# An antibody Fv against an actinomycete YegP family protein

The target is a YegP family protein, or possibly one domain of it, from Actinomycetes. The site combines a turn between two strands, a nearby stretch leading into a helix, and the proline-rich, acidic C-terminal tail.

Target sequence: MTATFELYRDKTGEYRFRLKAGNGQIIATGQGYASRSGALQGIESVKKNAASADVVEITVATVASRPGAGSSPDPGEDDAPQ

Starting Fv: VH: QVQLQQSGPEVVKPGASVKMSCKASGYTFTDNDMHWVRQKPGQGLDWIGYIDPEDGEADYDEKFKGKATLTSDTSTSTAYMELSSLRSEDTAVYYCARGGGGPGLLNLLAYWGQGTLVTVSS VL: DIVMTQSPDSLAVSLGERVTMNCKSSQSLFHSEHQKNYLAWYQQKPGQSPKLLIYWASTRASGVPDRFSGSGSGTDFTLTISSVQAEDVAVYYCQQYIDGVTFGGGTKLEIK

Predicted structure:
């Protein structure tokens, strides 16, 4: 059995992926993406980087100061001018 | 300027089908889902479903499965909804509405078409 | 399925009055990943399409006057108009967007 990336839409409409091992066990999950192509690019980024990535242990004292994952687009671009 | 221009009103007999359009401009058509919403005369808003123009996949509220079919044409930036087996209770205004473009905003309906009135009359 | 319940069904007020209307959901609209309440408010004036007023429960959409504000969290939400104007005559709908899309039944605002 080969490992697979599963691409799906969640209840909020975001695109997500998870990596399953050949035995079906989920071994990694992706963040939510605003588009299918965004999620596919995320999958490609994992494929490109995972084998060579270093393991770095993060000190507990600095965890609360990390920037949030991804930024939301400005919702004002979603409104039509009057 | 995001604009959604819907096709004109339809008067049809029971049992017929109609296909209406929603032409998008002012943004990249494939960047956002297109949602559809029904409003019966004097009543509230009923969500029908959405289509993602990037891959052509659609999903529907349960009560519209088998009634509504959503498609799109990326070459003309146009979304379509077909309603089948129309009955008098399907008389309503049907809106297209563009979904949001960011994380968590995909089911937020920021831009609306002017609506298409469908009248089912014997 | 998430049920959205609005109250009152209708109200009539004088120009310049403060108005509140309520929206309740059958399940929490708070989503921990984004730390947001997935609740929006729409205004539909007679003969017009709905217009987005508020999203994330309390964020005004671009171009929406300051007299409109949203508040609440979890399952209980309020739309407030601080000083009602003649052009505010409309039906106001709440919407959840955490699990598909569901609208409330609407609150009709009239001027006495």
């Amino acid at each position: 059995m080969t490992a697979t990336f599963e691409l799906y839409r969640d209840k909020t409409g975001e695109y997500r992926f998870r990596l399953k091992a050949g035995n079906g066990q989920i071994i990694a999950t992706g963040q939510g993406y605003a588009s299918r192509s965004g999620a596919l690019q995320g999958i490609e980024s994992v494929k490109k980087n995972a084998a060579s990535a270093d393991v770095v242990e993060i000190t507990v004292a600095t965890v609360a100061s990390r920037p949030g994952a991804g930024s939301s687009p400005d919702p004002g671009e979603d409104d039509a001018p009057q | 300027q995001v604009q959604l221009q819907q096709s004109g009103p339809e008067v049809v007999k029971p049992g017929a089908s109609v296909k209406m359009s929603c032409k998008a401009s002012g943004y990249t058509f494939t960047d956002n889902d297109m949602h559809w919403v029904r409003q019966k005369p004097g009543q509230g808003l009923d969500w029908i479903g959405y289509i993602d123009p990037e891959d052509g996949e659609a999903d529907y509220d349960e009560k519209f499965k088998g009634k509504a079919t959503l498609t799109s044409d990326t070459s003309t930036s146009t979304a379509y909804m077909e309603l089948s087996s129309l009955r008098s209770e399907d008389t309503a205004v049907y809106y297209c509405a563009r979904g949001g473009g960011g994380p968590g905003l995909l089911n937020l309906l920021a831009y609306w078409g002017q609506g298409t009135l469908v009248t089912v009359s014997s | 399925d998430i049920v959205m319940t609005q109250s009152p069904d209708s109200l009539a007020v004088s120009l310049g009055e403060r108005v509140t209307m309520n929206c309740k959901s059958s399940q929490s609209l708070f989503h921990s990943e984004h730390q947001k309440n997935y609740l929006a408010w729409y205004q539909q004036k007679p003969g017009q399409s709905p217009k987005l007023l508020i999203y994330w429960a309390s964020t005004r959409a671009s171009g929406v006057p300051d007299r409109f504000s949203g508040s609440g969290s979890g399952t209980d939400f309020t739309l407030t108009i601080s000083s009602v104007q003649a052009e505010d005559v409309a039906v106001y709908y709440c919407q959840q967007y955490i699990d598909g899309v569901t609208f409330g039944g609407g609150t009709k605002l009239e001027i006495k």

Numbering is sequential along each chain, and antibody residues are labeled heavy or light. All structures and binding effects here are computed, and none has been measured.

In the starting design, the first current lead, heavy Asp33 and Asp55 and light Glu33 form salt bridges with target Arg9, Arg36 and Arg16, respectively. Heavy CDR3 and the light chain surround the target's turn, from Lys11 to Glu14.

## Heavy Asn107Thr

For heavy Asn107Thr, the model expects binding to fall. The asparagine, in CDR3, hydrogen-bonds to the backbone of target Thr12. Threonine is shorter and branches near the main chain, so it may not reach, but the mutant's placement is too uncertain to tell.

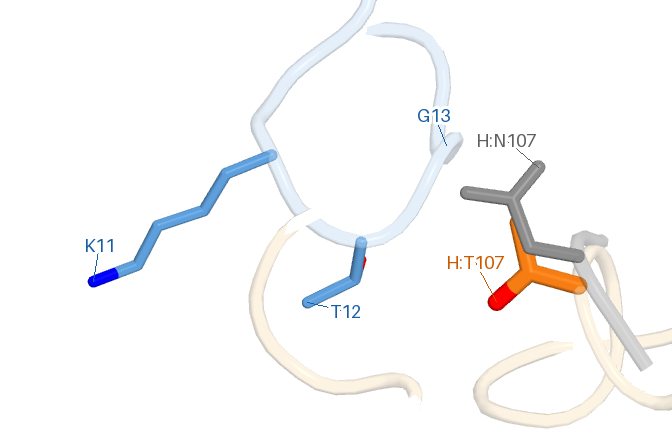
Heavy Asn107Thr near target Lys11, Thr12 and Gly13, with the old side chain gray, the new one orange and the target blue. The close-ups each come from a single predicted structure, whose polar contacts are dashed; the discussion ignores those that don't recur across predictions.

## Heavy Asn107Arg

Heavy Asn107Arg retains about the predicted affinity of the current lead. The Fv shifts, and arginine rests against target Thr12 without the hydrogen bond. Contact from the long side chain perhaps offsets that loss. The mutation is not kept.

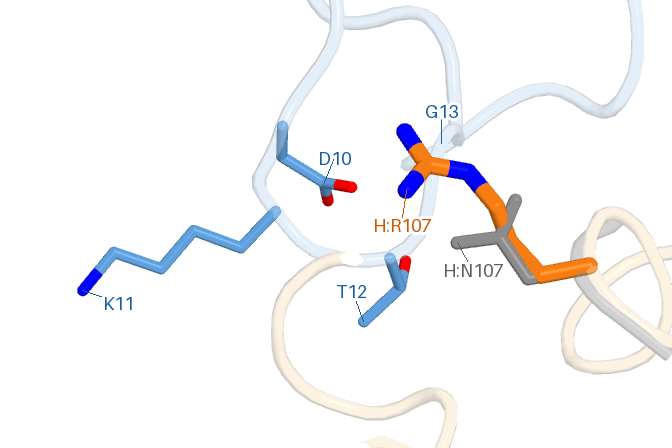
Heavy Asn107Arg beside target residues Asp10 to Gly13.

## Heavy Asn107Arg with light Asp99Thr

Heavy Asn107Arg with light Asp99Thr likely means worse binding. The original residues touch target Thr12 and Lys11, respectively, and the mutant has no reliable pose. Since the arginine alone is neutral, suspicion falls on Asp99Thr, by itself or in combination: it removes a CDR3 negative charge beside a lysine.

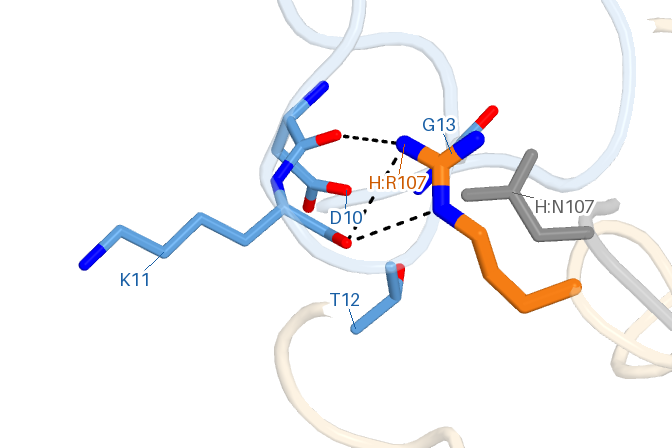
Heavy Asn107Arg in the double mutant, near target residues Asp10 to Gly13.

## Light Glu33Asp

With light Glu33Asp, the Fv is predicted to grip the target about as well as before. This CDR1 glutamate pairs with target Arg16 but also lies near the like charge of target Glu14. Shortening it could weaken both attraction and repulsion, although the new contacts are unresolved. The glutamate stays.

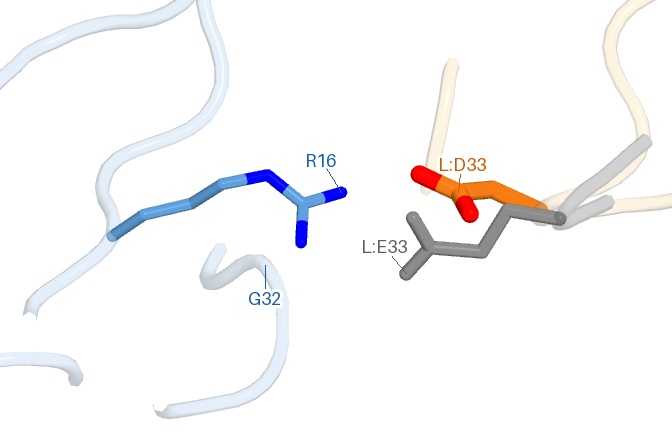
Light Glu33Asp, overlaid on the earlier pose, near target Arg16 and Gly32.

## Light Ser62Gly

Calculation suggests that light Ser62Gly leaves binding essentially unchanged. The CDR2 serine has no stable target contact, and glycine only grazes Asp74 and Gly76 in the tail. As the pose shifts, heavy Leu108 meets target Pro75 and light Tyr55 hydrogen-bonds to target Asp74, without evident benefit. The current lead stands.

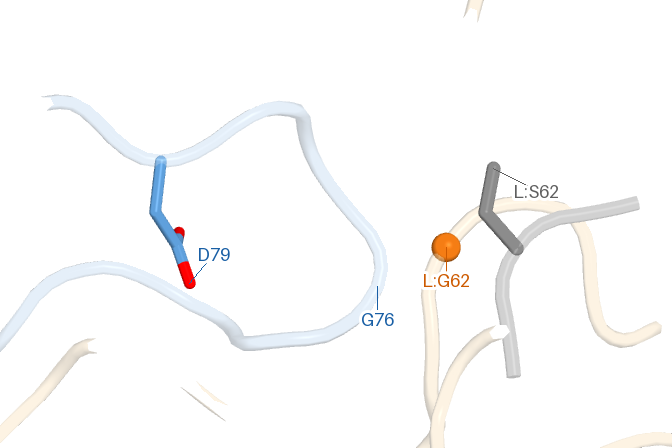
Light Ser62Gly near target Gly76 and Asp79.

## Heavy Gly101Leu with light Asp99Gln

Heavy Gly101Leu with light Asp99Gln likely disfavors complex formation. The CDR3 glycine brushes target Ala34 and the aspartate lies against target Lys11; neither replacement can be placed with confidence. Leucine may crowd the loop, and glutamine removes a complementary charge, but their effects cannot be separated.

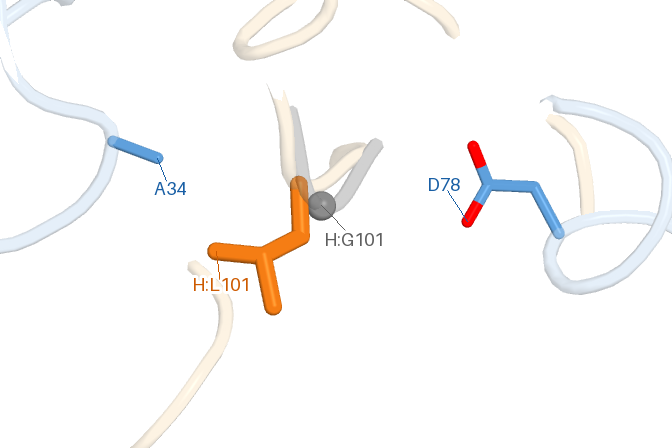
Heavy Gly101Leu, overlaid on the earlier pose, near target Ala34 and Asp78.

## Heavy Asn107Leu

Heavy Asn107Leu is expected to raise affinity, and this mutant becomes the current lead. Nonpolar contact with target Thr12 replaces the backbone hydrogen bond. The Fv shifts, bringing heavy Leu105 against target Pro73 and Pro75 and heavy Leu108 against Pro75, while heavy Glu54 loses its hydrogen bond to target Ser37.

Leucine plausibly offers the reach that threonine lacks without arginine's cost of burying a charge. The new proline contacts may also contribute.

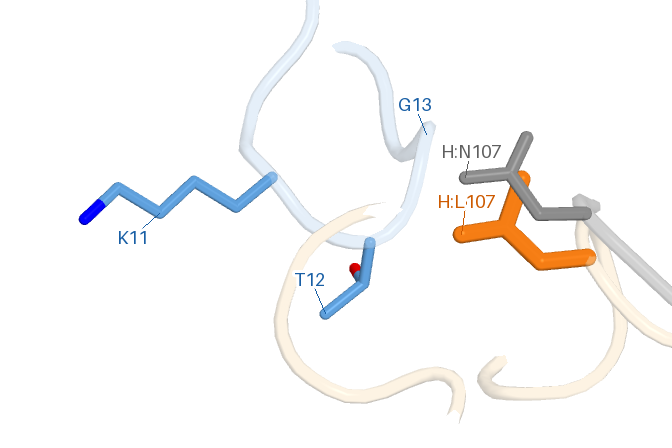
Heavy Asn107Leu beside target Lys11, Thr12 and Gly13.

## Heavy Ala110Val

Predicted affinity holds with heavy Ala110Val. The CDR3 alanine skims target Pro75 and Gly76, whereas valine makes no lasting contact. Light Leu52, Tyr55 and Ser62 lose contacts with the tail, and heavy Leu107 gains one with target Gly13. These changes may balance or simply matter little. Alanine remains.

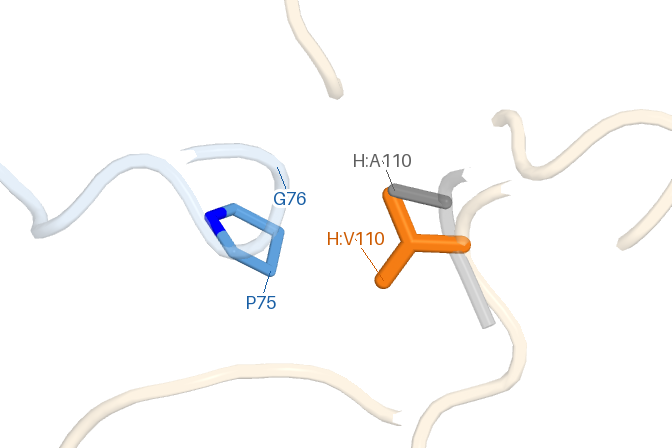
Heavy Ala110Val near target Pro75 and Gly76.

## Light Tyr55Ile

Light Tyr55Ile likely makes little difference to binding. The framework tyrosine lies against target Asp74 and Pro75, but isoleucine does not hold them. In the shifted pose, heavy Leu105 and Leu108 also leave the tail prolines. That these losses cost so little suggests the tail is a loose, secondary part of the site. Tyrosine is kept.

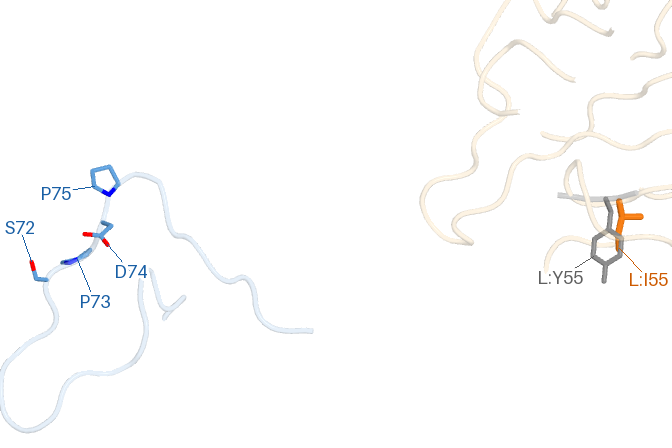
Light Tyr55Ile beside target residues Ser72 to Pro75.

## Heavy Gly102Arg with heavy Leu105Ile

With heavy Gly102Arg and Leu105Ile, the modeled Fv grips the target better, and both CDR3 mutations enter the current lead. Where glycine only brushes target Ala34 and Asp79, arginine reaches target Pro73 and Gln82. Isoleucine preserves leucine's contacts with target Pro73 and Pro75.

Elsewhere, heavy Asp31 meets target Pro81, heavy Tyr50 hydrogen-bonds to target Arg9 and heavy Glu54 to the backbone of target Arg36, while light Tyr55 loses target Asp74. A positive charge could suit the acidic tail, but neither mutation is tested alone, so the credit belongs to the pair.

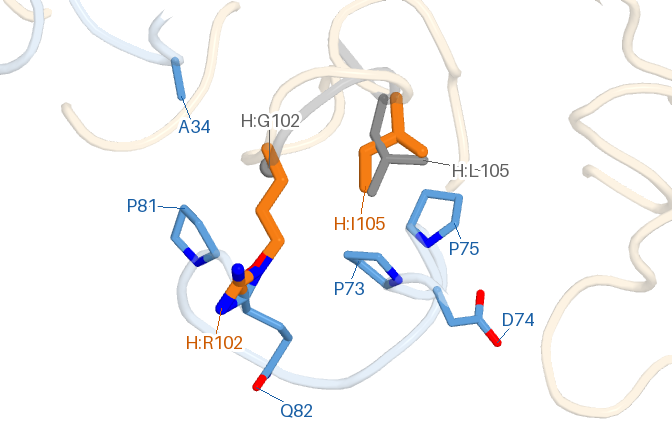
Heavy Gly102Arg and Leu105Ile with target Ala34, Pro73, Asp74, Pro75, Pro81 and Gln82.

## Light Val101Ile

The calculations point to unchanged binding for light Val101Ile. Neither side chain at this CDR3 position engages the target consistently. The pose shifts, heavy Arg102 forms a salt bridge with target Glu77, and heavy Asp31 leaves target Pro81, with no clear net effect. The mutation is set aside.

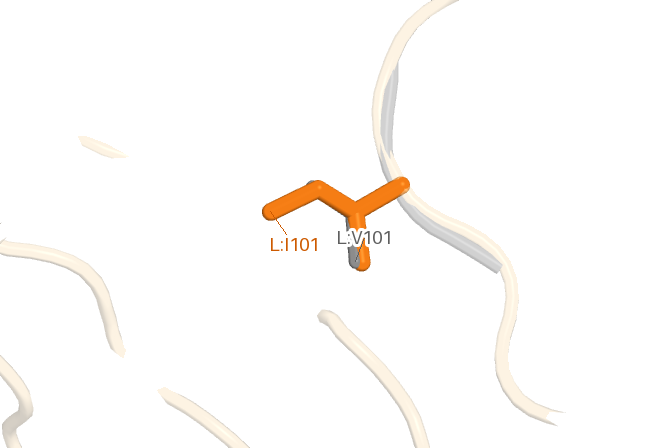
Light Val101Ile, with the old binder overlaid on the new pose and no target residue close enough to draw.

## Heavy Pro103Tyr

Heavy Pro103Tyr likely disfavors complex formation, and by a large margin. The proline nestles against target Glu14, Tyr33 and Ala34, while the mutant yields no trustworthy pose. Proline is compact and restricts the CDR3 backbone, so tyrosine may both overfill the space and loosen the loop.

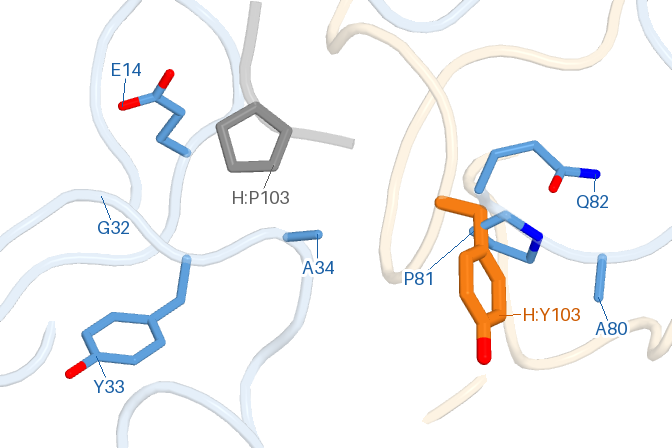
Heavy Pro103Tyr, overlaid on the earlier pose, near target Glu14, Gly32, Tyr33, Ala34 and the end of the tail.

## Heavy Asp31Ser with heavy Leu106Asn

For heavy Asp31Ser with Leu106Asn, the model expects weaker binding. In CDR1, serine gives up aspartate's contact with target Pro81. In CDR3, leucine covers target Gly13, Glu14 and Ala34, whereas asparagine touches Gly13 and hydrogen-bonds to the backbones of Gly13 and Ala34.

The pose shifts, parting heavy Tyr50 from its hydrogen bond with target Arg9, heavy Arg102 from target Pro73, and heavy Pro103 from target Glu14. The new hydrogen bonds may not repay the lost nonpolar cover, though the serine could share responsibility.

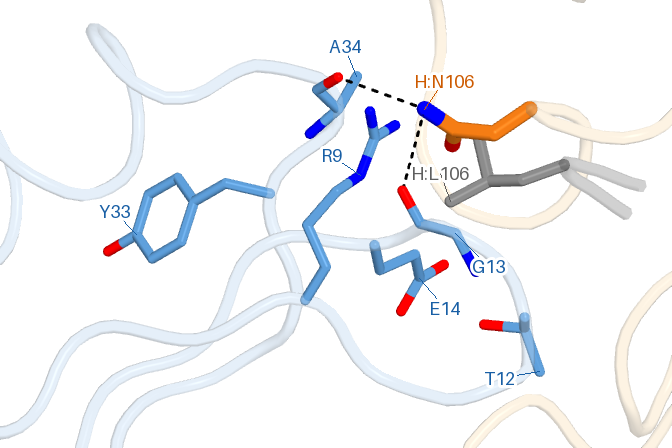
Heavy Leu106Asn among target Arg9, Thr12, Gly13, Glu14, Tyr33 and Ala34.

## Light His34Arg

Light His34Arg improves predicted affinity and joins the current lead. The CDR1 histidine hydrogen-bonds to target Glu14, and arginine forms a salt bridge with it. The full positive charge apparently outweighs the nearness of target Arg16, whose charge may be tempered by light Glu33. Heavy Asp31 loses target Pro81 without preventing the gain.

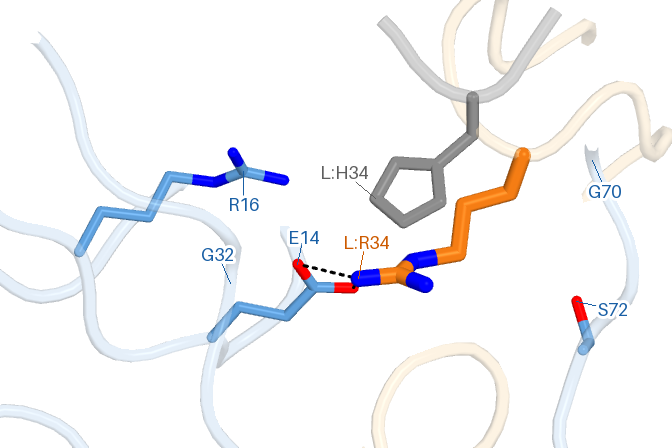
Light His34Arg near target Glu14, Arg16, Gly32, Gly70 and Ser72.

## Heavy Gly101Ser

Heavy Gly101Ser likely has little effect on binding. Glycine makes glancing contact with target Ala34 and Asp78, and serine hydrogen-bonds to target Asp79. A bond to a presumably mobile tail may be worth little more than the bonds to water it replaces. Glycine stays.

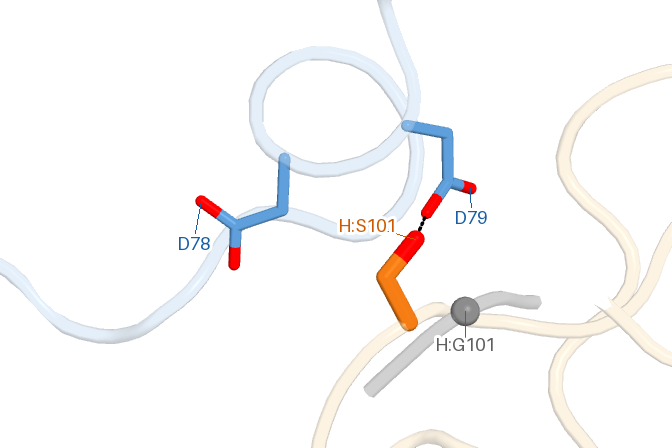
Heavy Gly101Ser near target Asp78 and Asp79.

## The resulting design

The best design carries heavy Gly102Arg, Leu105Ile and Asn107Leu with light His34Arg. It is predicted to bind far better than the starting Fv, with moderate confidence in the modeled interface.

Final Fv: VH: QVQLQQSGPEVVKPGASVKMSCKASGYTFTDNDMHWVRQKPGQGLDWIGYIDPEDGEADYDEKFKGKATLTSDTSTSTAYMELSSLRSEDTAVYYCARGGGRPGILLLLAYWGQGTLVTVSS VL: DIVMTQSPDSLAVSLGERVTMNCKSSQSLFHSERQKNYLAWYQQKPGQSPKLLIYWASTRASGVPDRFSGSGSGTDFTLTISSVQAEDVAVYYCQQYIDGVTFGGGTKLEIK

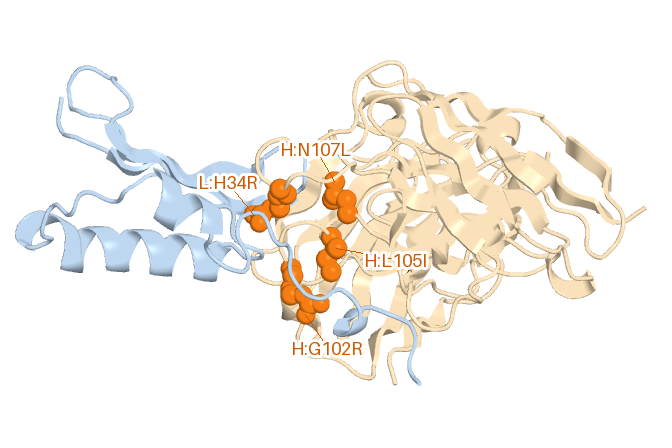
The final complex, with the target pale blue, the Fv pale orange and the mutated side chains as orange spheres.

## What this target wants

The predictions favor compact, nonpolar CDR3 side chains over the target's turn and Ala34: proline at heavy 103 and leucine at heavy 107 and probably 106. The backbones of heavy Gly104 and light Gly100 add hydrogen bonds to target Glu14 and Lys11.

Around this center, the models favor complementary charge: light Arg34 for target Glu14, an acid at light 33 for target Arg16, and probably light Asp99 for target Lys11. Heavy Asp33, Tyr50, Asp52, Glu54 and Asp55 engage target Arg9, Tyr15, Arg36 and Ser37, but are never varied. Toward the tail, heavy Arg102 and Ile105 are favored as a pair, although tail contacts often come and go with little predicted effect.

The predictions argue against a bulky ring at heavy 103 and threonine at heavy 107. Less certainly, because the evidence comes from double mutants, they discourage a polar residue at heavy 106 and loss of the charge at light 99.